A binder for this site on the archaeal large ribosomal subunit protein eL19 faces a mixed surface, where aliphatic side chains lie among acidic and basic ones across helices and loops. Covering nonpolar atoms is generally favorable, while taking water away from a charged group has a cost, and here the two come close together.

Target sequence: MTDLRNQRRMASELLKCGVNRVWMDQDRLDEIAKAVTKEDIRILINGKAIKTRAIQGISTNRKKYAKSQKNKGRRKGHGSRKGAKYARMPKKERWIKTIRPLRSYLRKLRDEKQISPSVYRKYYMKAKGGEFRSKHHLETQLISGGKIKGGKQ

Starting nanobody (VHH): EVQLVESGGGLVQPGGSLRLSCAASGSISGIPLMAWYRQAPGKGRELVAGISVFGTTKYADSVKGRFTISRDNAKNTLYLQMNSLRPEDTAVYYCAFGKRFSYSEDEFDYWGQGTLVTVSS

Predicted starting complex, target first:
Amino acid sequence: MTDLRNQRRMASELLKCGVNRVWMDQDRLDEIAKAVTKEDIRILINGKAIKTRAIQGISTNRKKYAKSQKNKGRRKGHGSRKGAKYARMPKKERWIKTIRPLRSYLRKLRDEKQISPSVYRKYYMKAKGGEFRSKHHLETQLISGGKIKGGKQ
Amino acid sequence: EVQLVESGGGLVQPGGSLRLSCAASGSISGIPLMAWYRQAPGKGRELVAGISVFGTTKYADSVKGRFTISRDNAKNTLYLQMNSLRPEDTAVYYCAFGKRFSYSEDEFDYWGQGTLVTVSS
Repeated sequence: MTDLRNQRRMASELLKCGVNRVWMDQDRLDEIAKAVTKEDIRILINGKAIKTRAIQGISTNRKKYAKSQKNKGRRKGHGSRKGAKYARMPKKERWIKTIRPLRSYLRKLRDEKQISPSVYRKYYMKAKGGEFRSKHHLETQLISGGKIKGGKQ
Repeated sequence: EVQLVESGGGLVQPGGSLRLSCAASGSISGIPLMAWYRQAPGKGRELVAGISVFGTTKYADSVKGRFTISRDNAKNTLYLQMNSLRPEDTAVYYCAFGKRFSYSEDEFDYWGQGTLVTVSS
């Protein structure tokens, strides 16, 4: 059996969670075993081979209790509060001008069935993370990745 | 912005050898996966070989024993040594770098423009 106790301990320290909450990709255990340092574990965490899993069990009881109280007409309010907007209009305006063309393009590709919903969601999240500066940049990456056809080749 | 540039493609006779290189421009570090894909005319793109940041390799069955993948993490450079080349290896070869430990084609974040390898008499 592969002993991953050191890797699990290092991951728990980096993720700031209990060792029982450290999730390791079962298909990549041999890869995880090669990690020796905390820096190696950071690469695995950033690459999504190691994560923190959700706390089990207790949340179900809270949902049942909250549903019961809601059925009795209790526990109203508070959920309607929205986060405050910040008044940095030039940065927000620049972001909107950048992100709207990207999202519109991705929706068009999905609706025309040129990309799958899985690909759409992946690139939507990448665009939200600021990985694309323009529609042209996004289009180039999609063509290079073979997700859509282009003038390449 | 990171750009990948392949080199080393060309025309070679069956049984010959080629060494492909892929260099990244820009600042990147700790890239989990680097891989070579290929696309023959009229066919879909397929994984040829991959290598993790920790040195773990993966090869398509059709190239095992003939191709050797390697990477230089300090130079962010990927290599493919192709030996005992066959006509069915003729394709455009693409390098790809991924920020996740997944060989799904859509999980790779950076792609090169491709380099043509032709194996013919």

Every effect described here rests on a computed assessment of a predicted interface, so neither structures nor outcomes are measured. Residues are numbered sequentially along each chain, not by an antibody scheme. Each variant is made from, and compared with, the parent sequence, meaning the best design up to that point.

## Variant 1: position 56

The T56->I substitution in CDR2 is predicted to enhance affinity for the target. Threonine hydrogen-bonds to target E31 and K34 and rests against E31. Isoleucine gives up those bonds and lies against D30, E31 and K34. Charged side chains have nonpolar stems, and covering them may be worth more here than hydrogen bonds that water can also supply. I56 is carried forward.

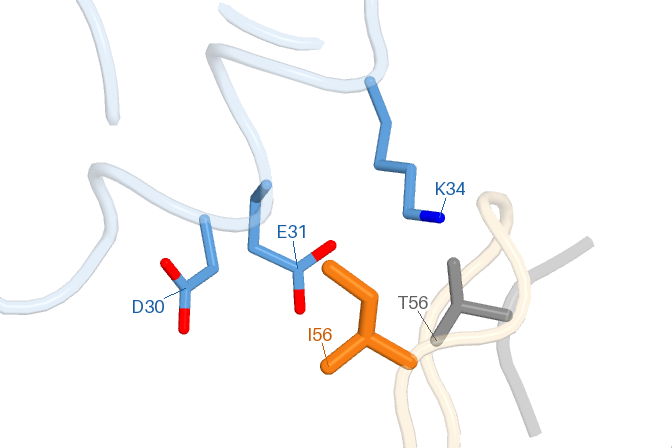
T56->I, with the old side chain in gray, the new one in orange and target D30, E31 and K34 in blue. Here and below, any dashes link polar atoms that lie close in one sampled model; some don't hold up in repeat predictions, and the text doesn't count them.

## Variant 2: positions 56, 101 and 109

Together, the I56->R, F101->T and D109->I mutations severely compromise predicted affinity. In the parent sequence, F101 of CDR3 touches target R28, E31, I43, L44, G47 and A49, with hydrogen bonds involving backbone to R28 and G47. Binder D109 has no stable partner. The variant cannot be placed reliably on the target. Loss of the ring is a plausible cause, but the substitutions are not separated.

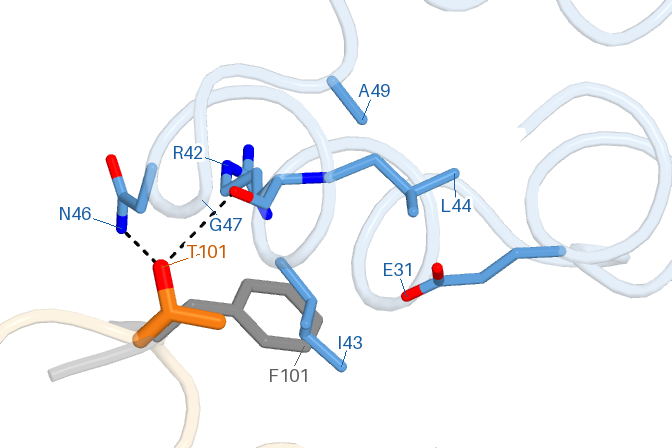
F101->T with target E31, R42, I43, L44, N46, G47 and A49.

## Variant 3: positions 52, 100 and 101

In the model, S52->E, R100->T and F101->Q seem to hurt binding badly. S52 in CDR2 hydrogen-bonds to target E31 in the parent sequence, and R100 in CDR3 leans on target K48. No dependable complex emerges after the change. Glutamate could repel E31, and glutamine is a polar replacement for a ring that covers nonpolar surface, so either may contribute.

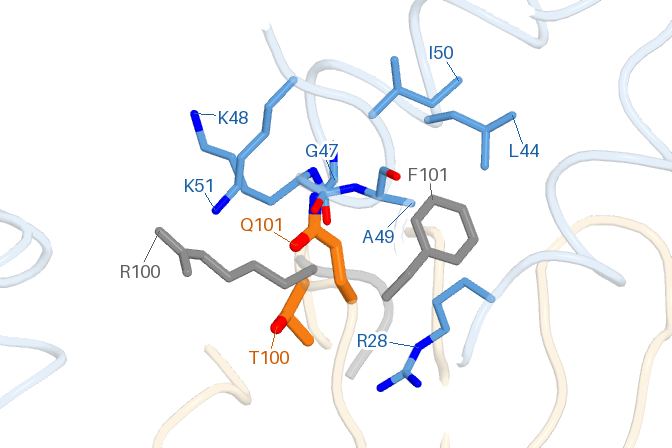
F101->Q and R100->T, overlaid on the parent pose, with target R28, L44, G47, K48, A49, I50 and K51.

## Variant 4: positions 100, 101 and 106

With R100->F, F101->I and D106->N, the modelled association with the target deteriorates sharply. All three lie in CDR3, where the parent's D106 touches target K122. The variant's binding geometry is uncertain. Isoleucine keeps position 101 hydrophobic and a ring appears next door, which hints that shape and placement matter, though the loss belongs to the whole set.

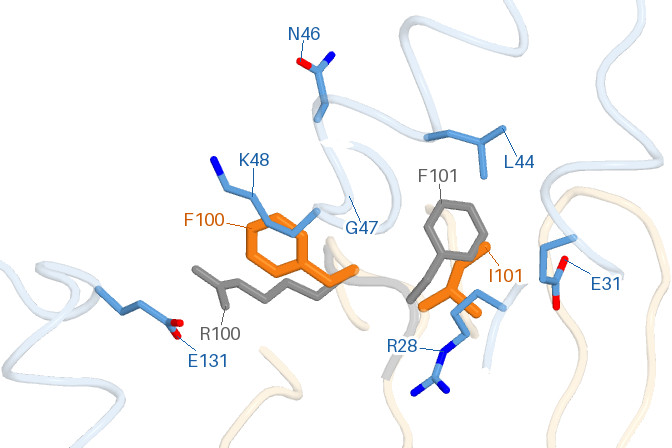
F101->I and R100->F, overlaid on the parent pose, with target R28, E31, L44, N46, G47, K48 and E131.

## Variant 5: positions 56, 101 and 106

As long as I56->S, F101->A and D106->E are included together, the binder is expected to fall far short of the parent sequence. No trustworthy pose is found. Serine and alanine remove much of the carbon that meets the target around E31 and L44, a likelier explanation than the modest lengthening of the acid at binder position 106.

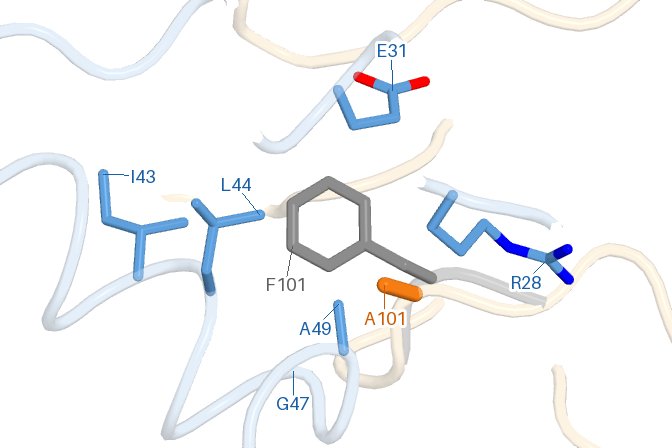
F101->A, overlaid on the parent pose, with target R28, E31, I43, L44, G47 and A49.

## Variant 6: positions 52, 108 and 109

The S52->L, F108->W and D109->M substitutions greatly reduce predicted affinity. In the parent's CDR3, F108 only grazes target K126 and D109 makes no lasting contact. Leucine cannot reproduce the hydrogen bond from S52 to target E31, which makes it a suspect, but the variant has no reliable structure to check this against.

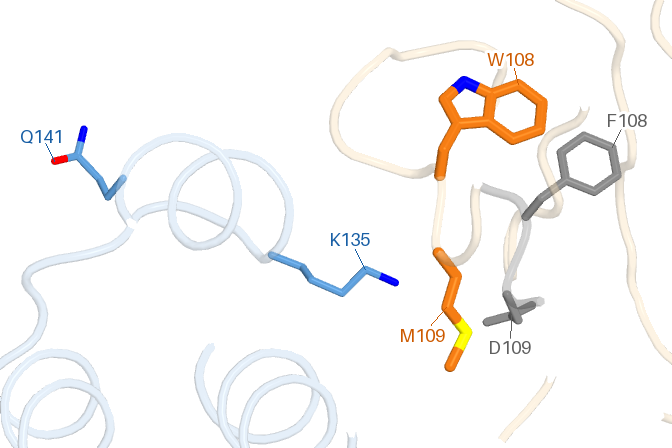
D109->M and F108->W with target K135 and Q141.

## Variant 7: position 101

The F101->R mutation heavily compromises computed affinity. This substitution alone is enough to leave the binder without a well-defined placement. A flexible, charged side chain is probably a poor substitute for a ring against target I43, L44 and A49, and it would also bring positive charge near target R28.

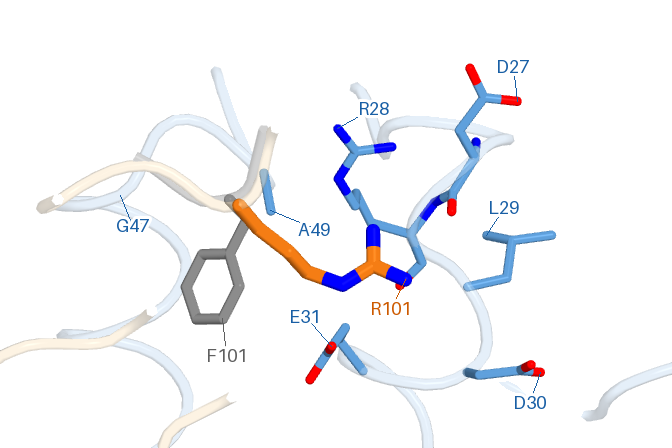
F101->R, overlaid on the parent pose, with target D27, R28, L29, D30, E31, G47 and A49.

## Variant 8: positions 52, 54 and 109

By prediction, S52->V, F54->L and D109->I seem to hurt binding a great deal. The parent's F54, in CDR2, lies against target E31, K34, D40 and L44. Leucine lacks its flat face, and valine lacks the hydroxyl that S52 offers to E31. Either loss could explain why the model no longer settles on a complex.

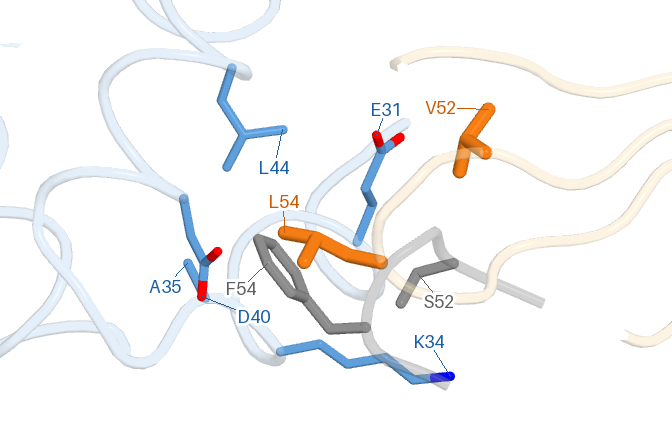
F54->L and S52->V with target E31, K34, A35, D40 and L44.

## Variant 9: position 101

With F101->W, the predicted association with the target improves. Tryptophan retains the hydrogen bonds to target R28 and G47 and sits against R28, E31, L44, G47 and A49. It also gains a hydrogen bond to the backbone of target I43, while binder P32 in CDR1 comes into contact with that same residue.

The indole seems to suit this spot because it combines a broad aromatic face with an NH donor that phenylalanine lacks. W101 joins I56 in the parent sequence.

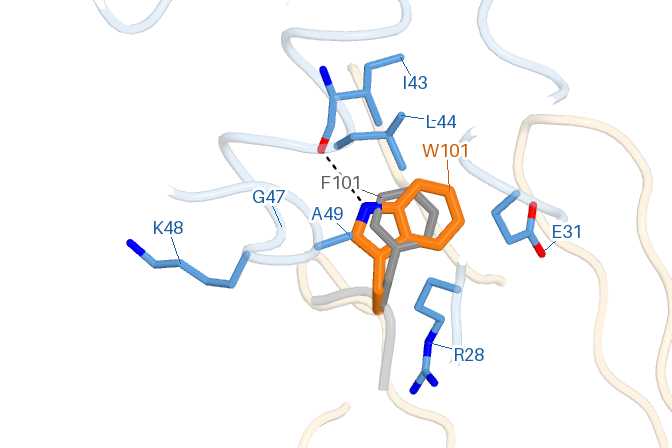
F101->W with target R28, E31, I43, L44, G47, K48 and A49.

## Variant 10: position 101

A binder carrying W101->L is expected to underperform the parent sequence by a wide margin. Its position on the target becomes uncertain. Leucine is hydrophobic, but it can neither span the same surface as the indole nor donate a side-chain hydrogen bond to target I43. This single substitution suggests that hydrophobicity alone is insufficient.

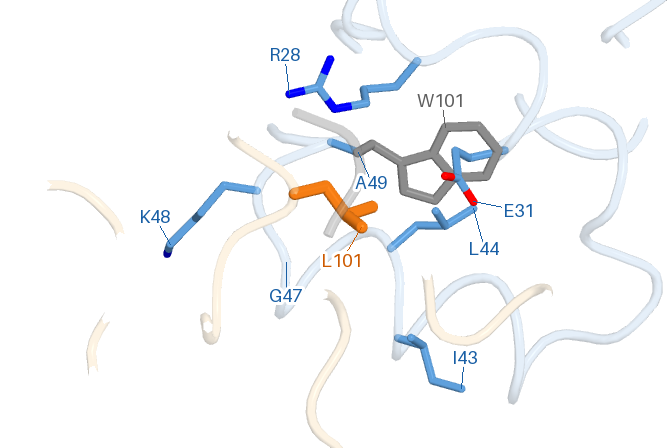
W101->L with target R28, E31, I43, L44, G47, K48 and A49.

## Variant 11: positions 54, 56 and 101

The F54->L, I56->V and W101->G substitutions strongly reduce modelled affinity. Each shrinks a side chain that touches target E31 and nearby residues, and glycine removes the indole altogether while loosening the backbone. No convincing complex remains, consistent with lost packing in both CDR2 and CDR3.

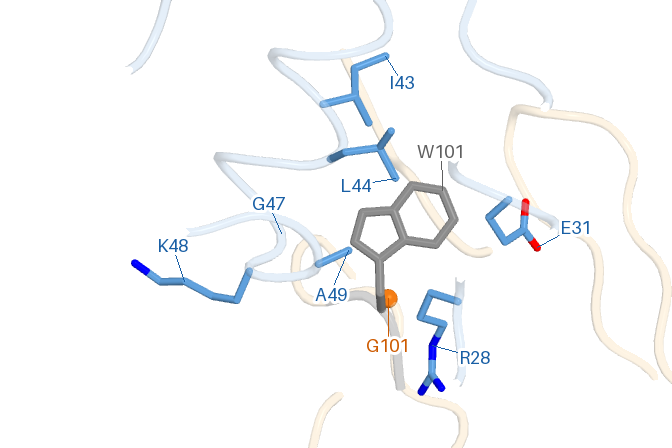
W101->G, overlaid on the parent pose, with target R28, E31, I43, L44, G47, K48 and A49.

## Variant 12: position 52

The S52->D mutation is predicted to compromise affinity severely. Serine can donate a hydrogen bond to the carboxylate of target E31, whereas aspartate normally cannot and would set one negative charge against another. With no dependable pose this mechanism is an inference, but the variant does isolate position 52 as sensitive.

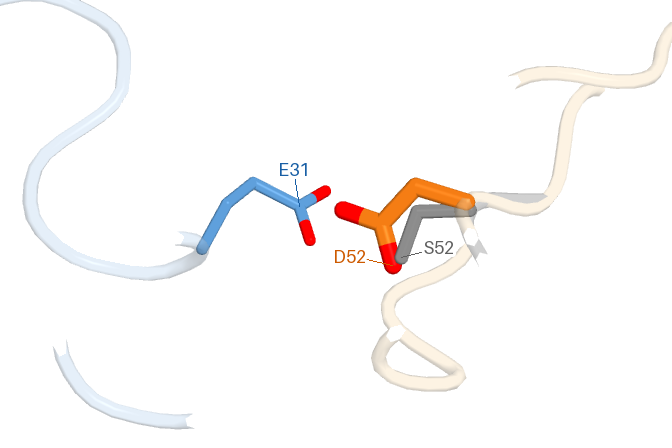
S52->D, overlaid on the parent pose, with target E31.

## Variant 13: positions 52, 56 and 101

In the calculation, S52->V, I56->V and W101->P seem very damaging to binding. The variant finds no clear seat on the target. It lacks the side-chain donors for target E31 and the I43 backbone, and proline also removes a backbone NH and constrains CDR3. The share due to the smaller side chain at binder position 56 is unknown.

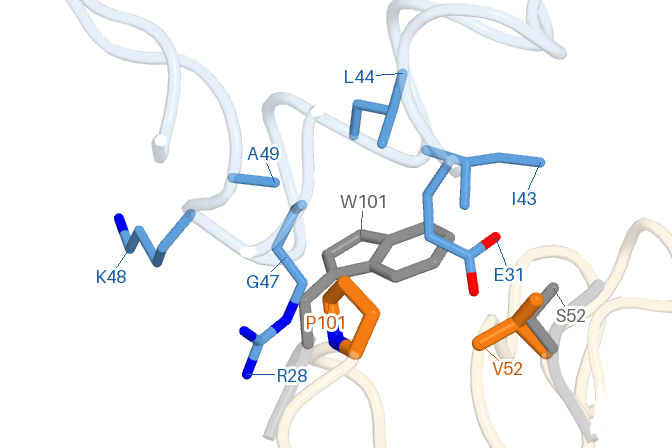
W101->P and S52->V, overlaid on the parent pose, with target R28, E31, I43, L44, G47, K48 and A49.

## Variant 14: position 54

With F54->I, the computed association deteriorates markedly. Phenylalanine reaches across target E31, K34, D40 and L44, and replacing it is enough to make the whole pose unreliable. The shorter, branched isoleucine probably cannot cover this patch as a flat ring does.

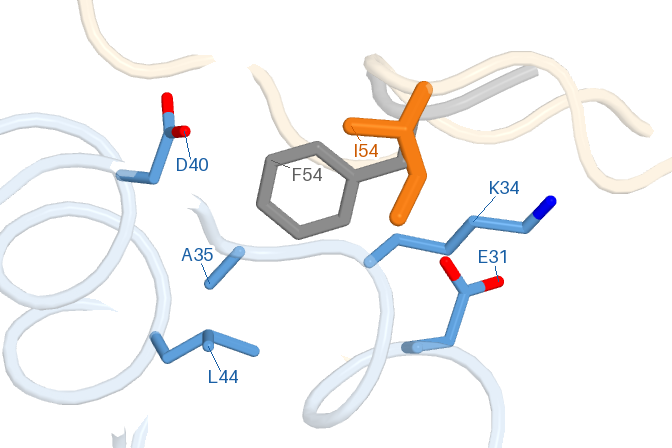
F54->I, overlaid on the parent pose, with target E31, K34, A35, D40 and L44.

## Variant 15: positions 100, 102 and 107

As long as R100->I, S102->R and E107->L are included together, the binder is predicted to outbind the parent sequence. Within CDR3, I100 touches target G47 and K48 just as arginine does, and may benefit from carrying no positive charge beside that lysine. However, position 102 goes from brushing target R28 to holding a like charge near it, and position 107 has no consistent contact before or after.

The pose also shifts, so the contacts do not fully explain the gain and no single substitution can be credited. All three enter the parent sequence.

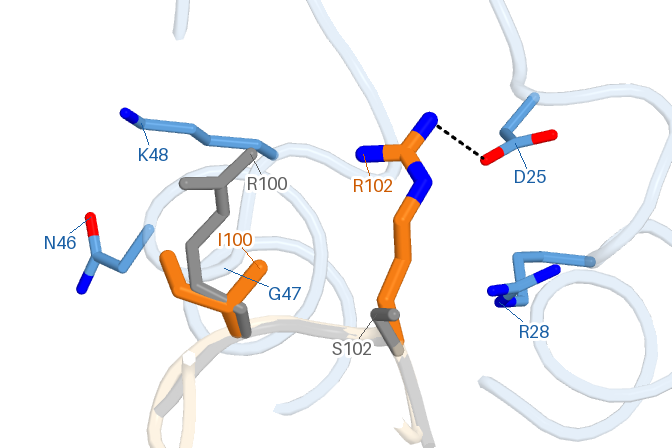
R100->I and S102->R with target D25, R28, N46, G47 and K48.

## Variant 16: positions 52, 54 and 100

The S52->R, F54->L and I100->V substitutions sharply reduce expected affinity. In the parent sequence, F54 now touches target A35 as well as E31, K34, D40 and L44. The variant loses this ring, puts a bulky residue in place of the serine beside E31, and trims the side chain facing target G47 and K48. Its placement is unresolved, and any of these changes may contribute.

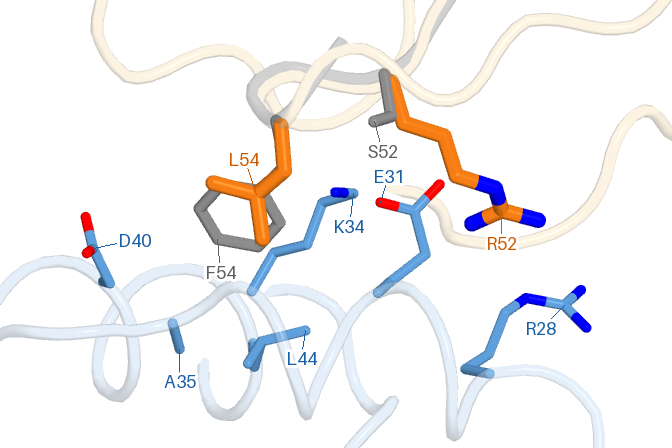
F54->L and S52->R, overlaid on the parent pose, with target R28, E31, K34, A35, D40 and L44.

## Variant 17: position 106

The D106->Q mutation leaves predicted affinity about the same. Neither side chain holds a steady contact with the target, which may be why removing the charge matters little even though the pose moves. The parent sequence keeps D106.

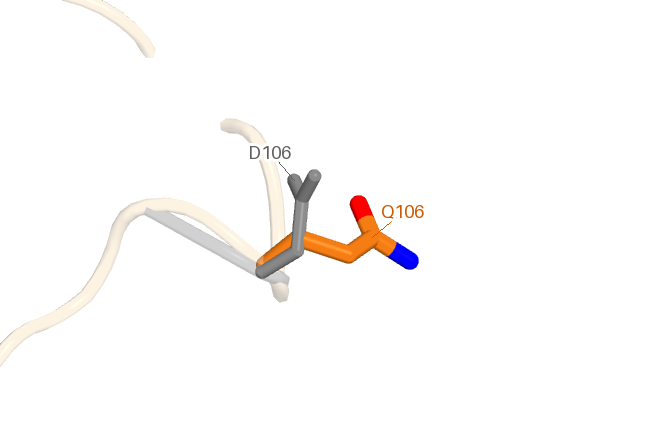
D106->Q, with the parent binder overlaid on the new pose and no target residue near enough to draw.

## Variant 18: position 101

In the model, W101->R seems to hurt binding severely. The indole covers target E31, I43, L44, G47 and A49, whereas arginine yields no credible complex. Arginine has hydrogen-bond donors of its own, so, as in variant 7, the site appears to need an uncharged aromatic surface.

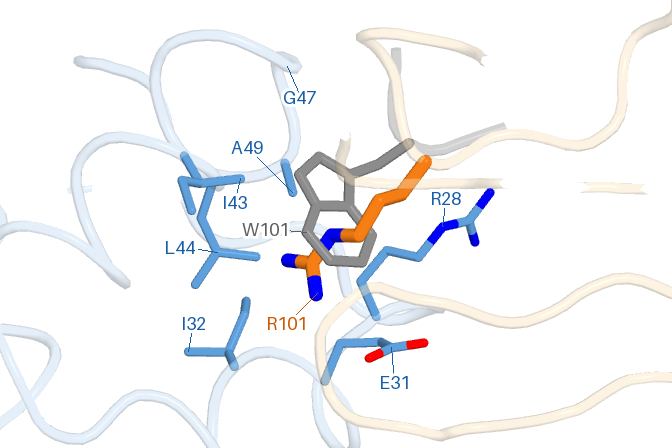
W101->R, overlaid on the parent pose, with target R28, E31, I32, I43, L44, G47 and A49.

## The resulting design

The best design is variant 15, which carries T56->I, R100->I, F101->W, S102->R and E107->L. It is predicted to bind far better than the starting nanobody, and its interface is modelled with confidence.

Final sequence: EVQLVESGGGLVQPGGSLRLSCAASGSISGIPLMAWYRQAPGKGRELVAGISVFGITKYADSVKGRFTISRDNAKNTLYLQMNSLRPEDTAVYYCAFGKIWRYSEDLFDYWGQGTLVTVSS

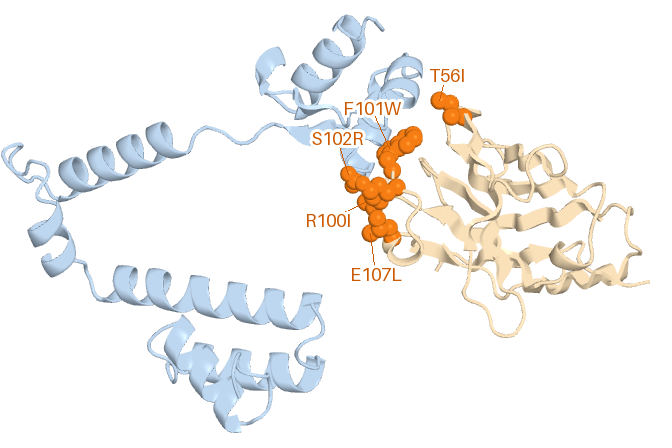
The whole final complex, with the target in pale blue, the binder in pale orange and side chains that differ from the start as orange spheres.

## What the target wants from a binder

The predictions favor an interface built around two aromatic binder residues. Position 101 does best with tryptophan, which covers the target's I43, L44, G47 and A49 patch and hydrogen-bonds to the I43 backbone. Position 54 favors phenylalanine, lying across target E31, K34, A35, D40 and L44.

Around them, the models favor a small hydrogen-bond donor, serine, at binder position 52 for target E31, and isoleucine over threonine at 56 against target D30, E31 and K34. Binder P32 adds contact with target I43. I100, R102 and L107 are supported only as a set, and position 106 tolerates glutamine.

The clearest things to avoid are leucine or arginine at 101, isoleucine at 54 and aspartate at 52, each of which causes a large predicted loss alone. Other nonaromatic residues at 101, leucine at 54 and larger residues at 52 also fare poorly, though they appear only alongside other substitutions.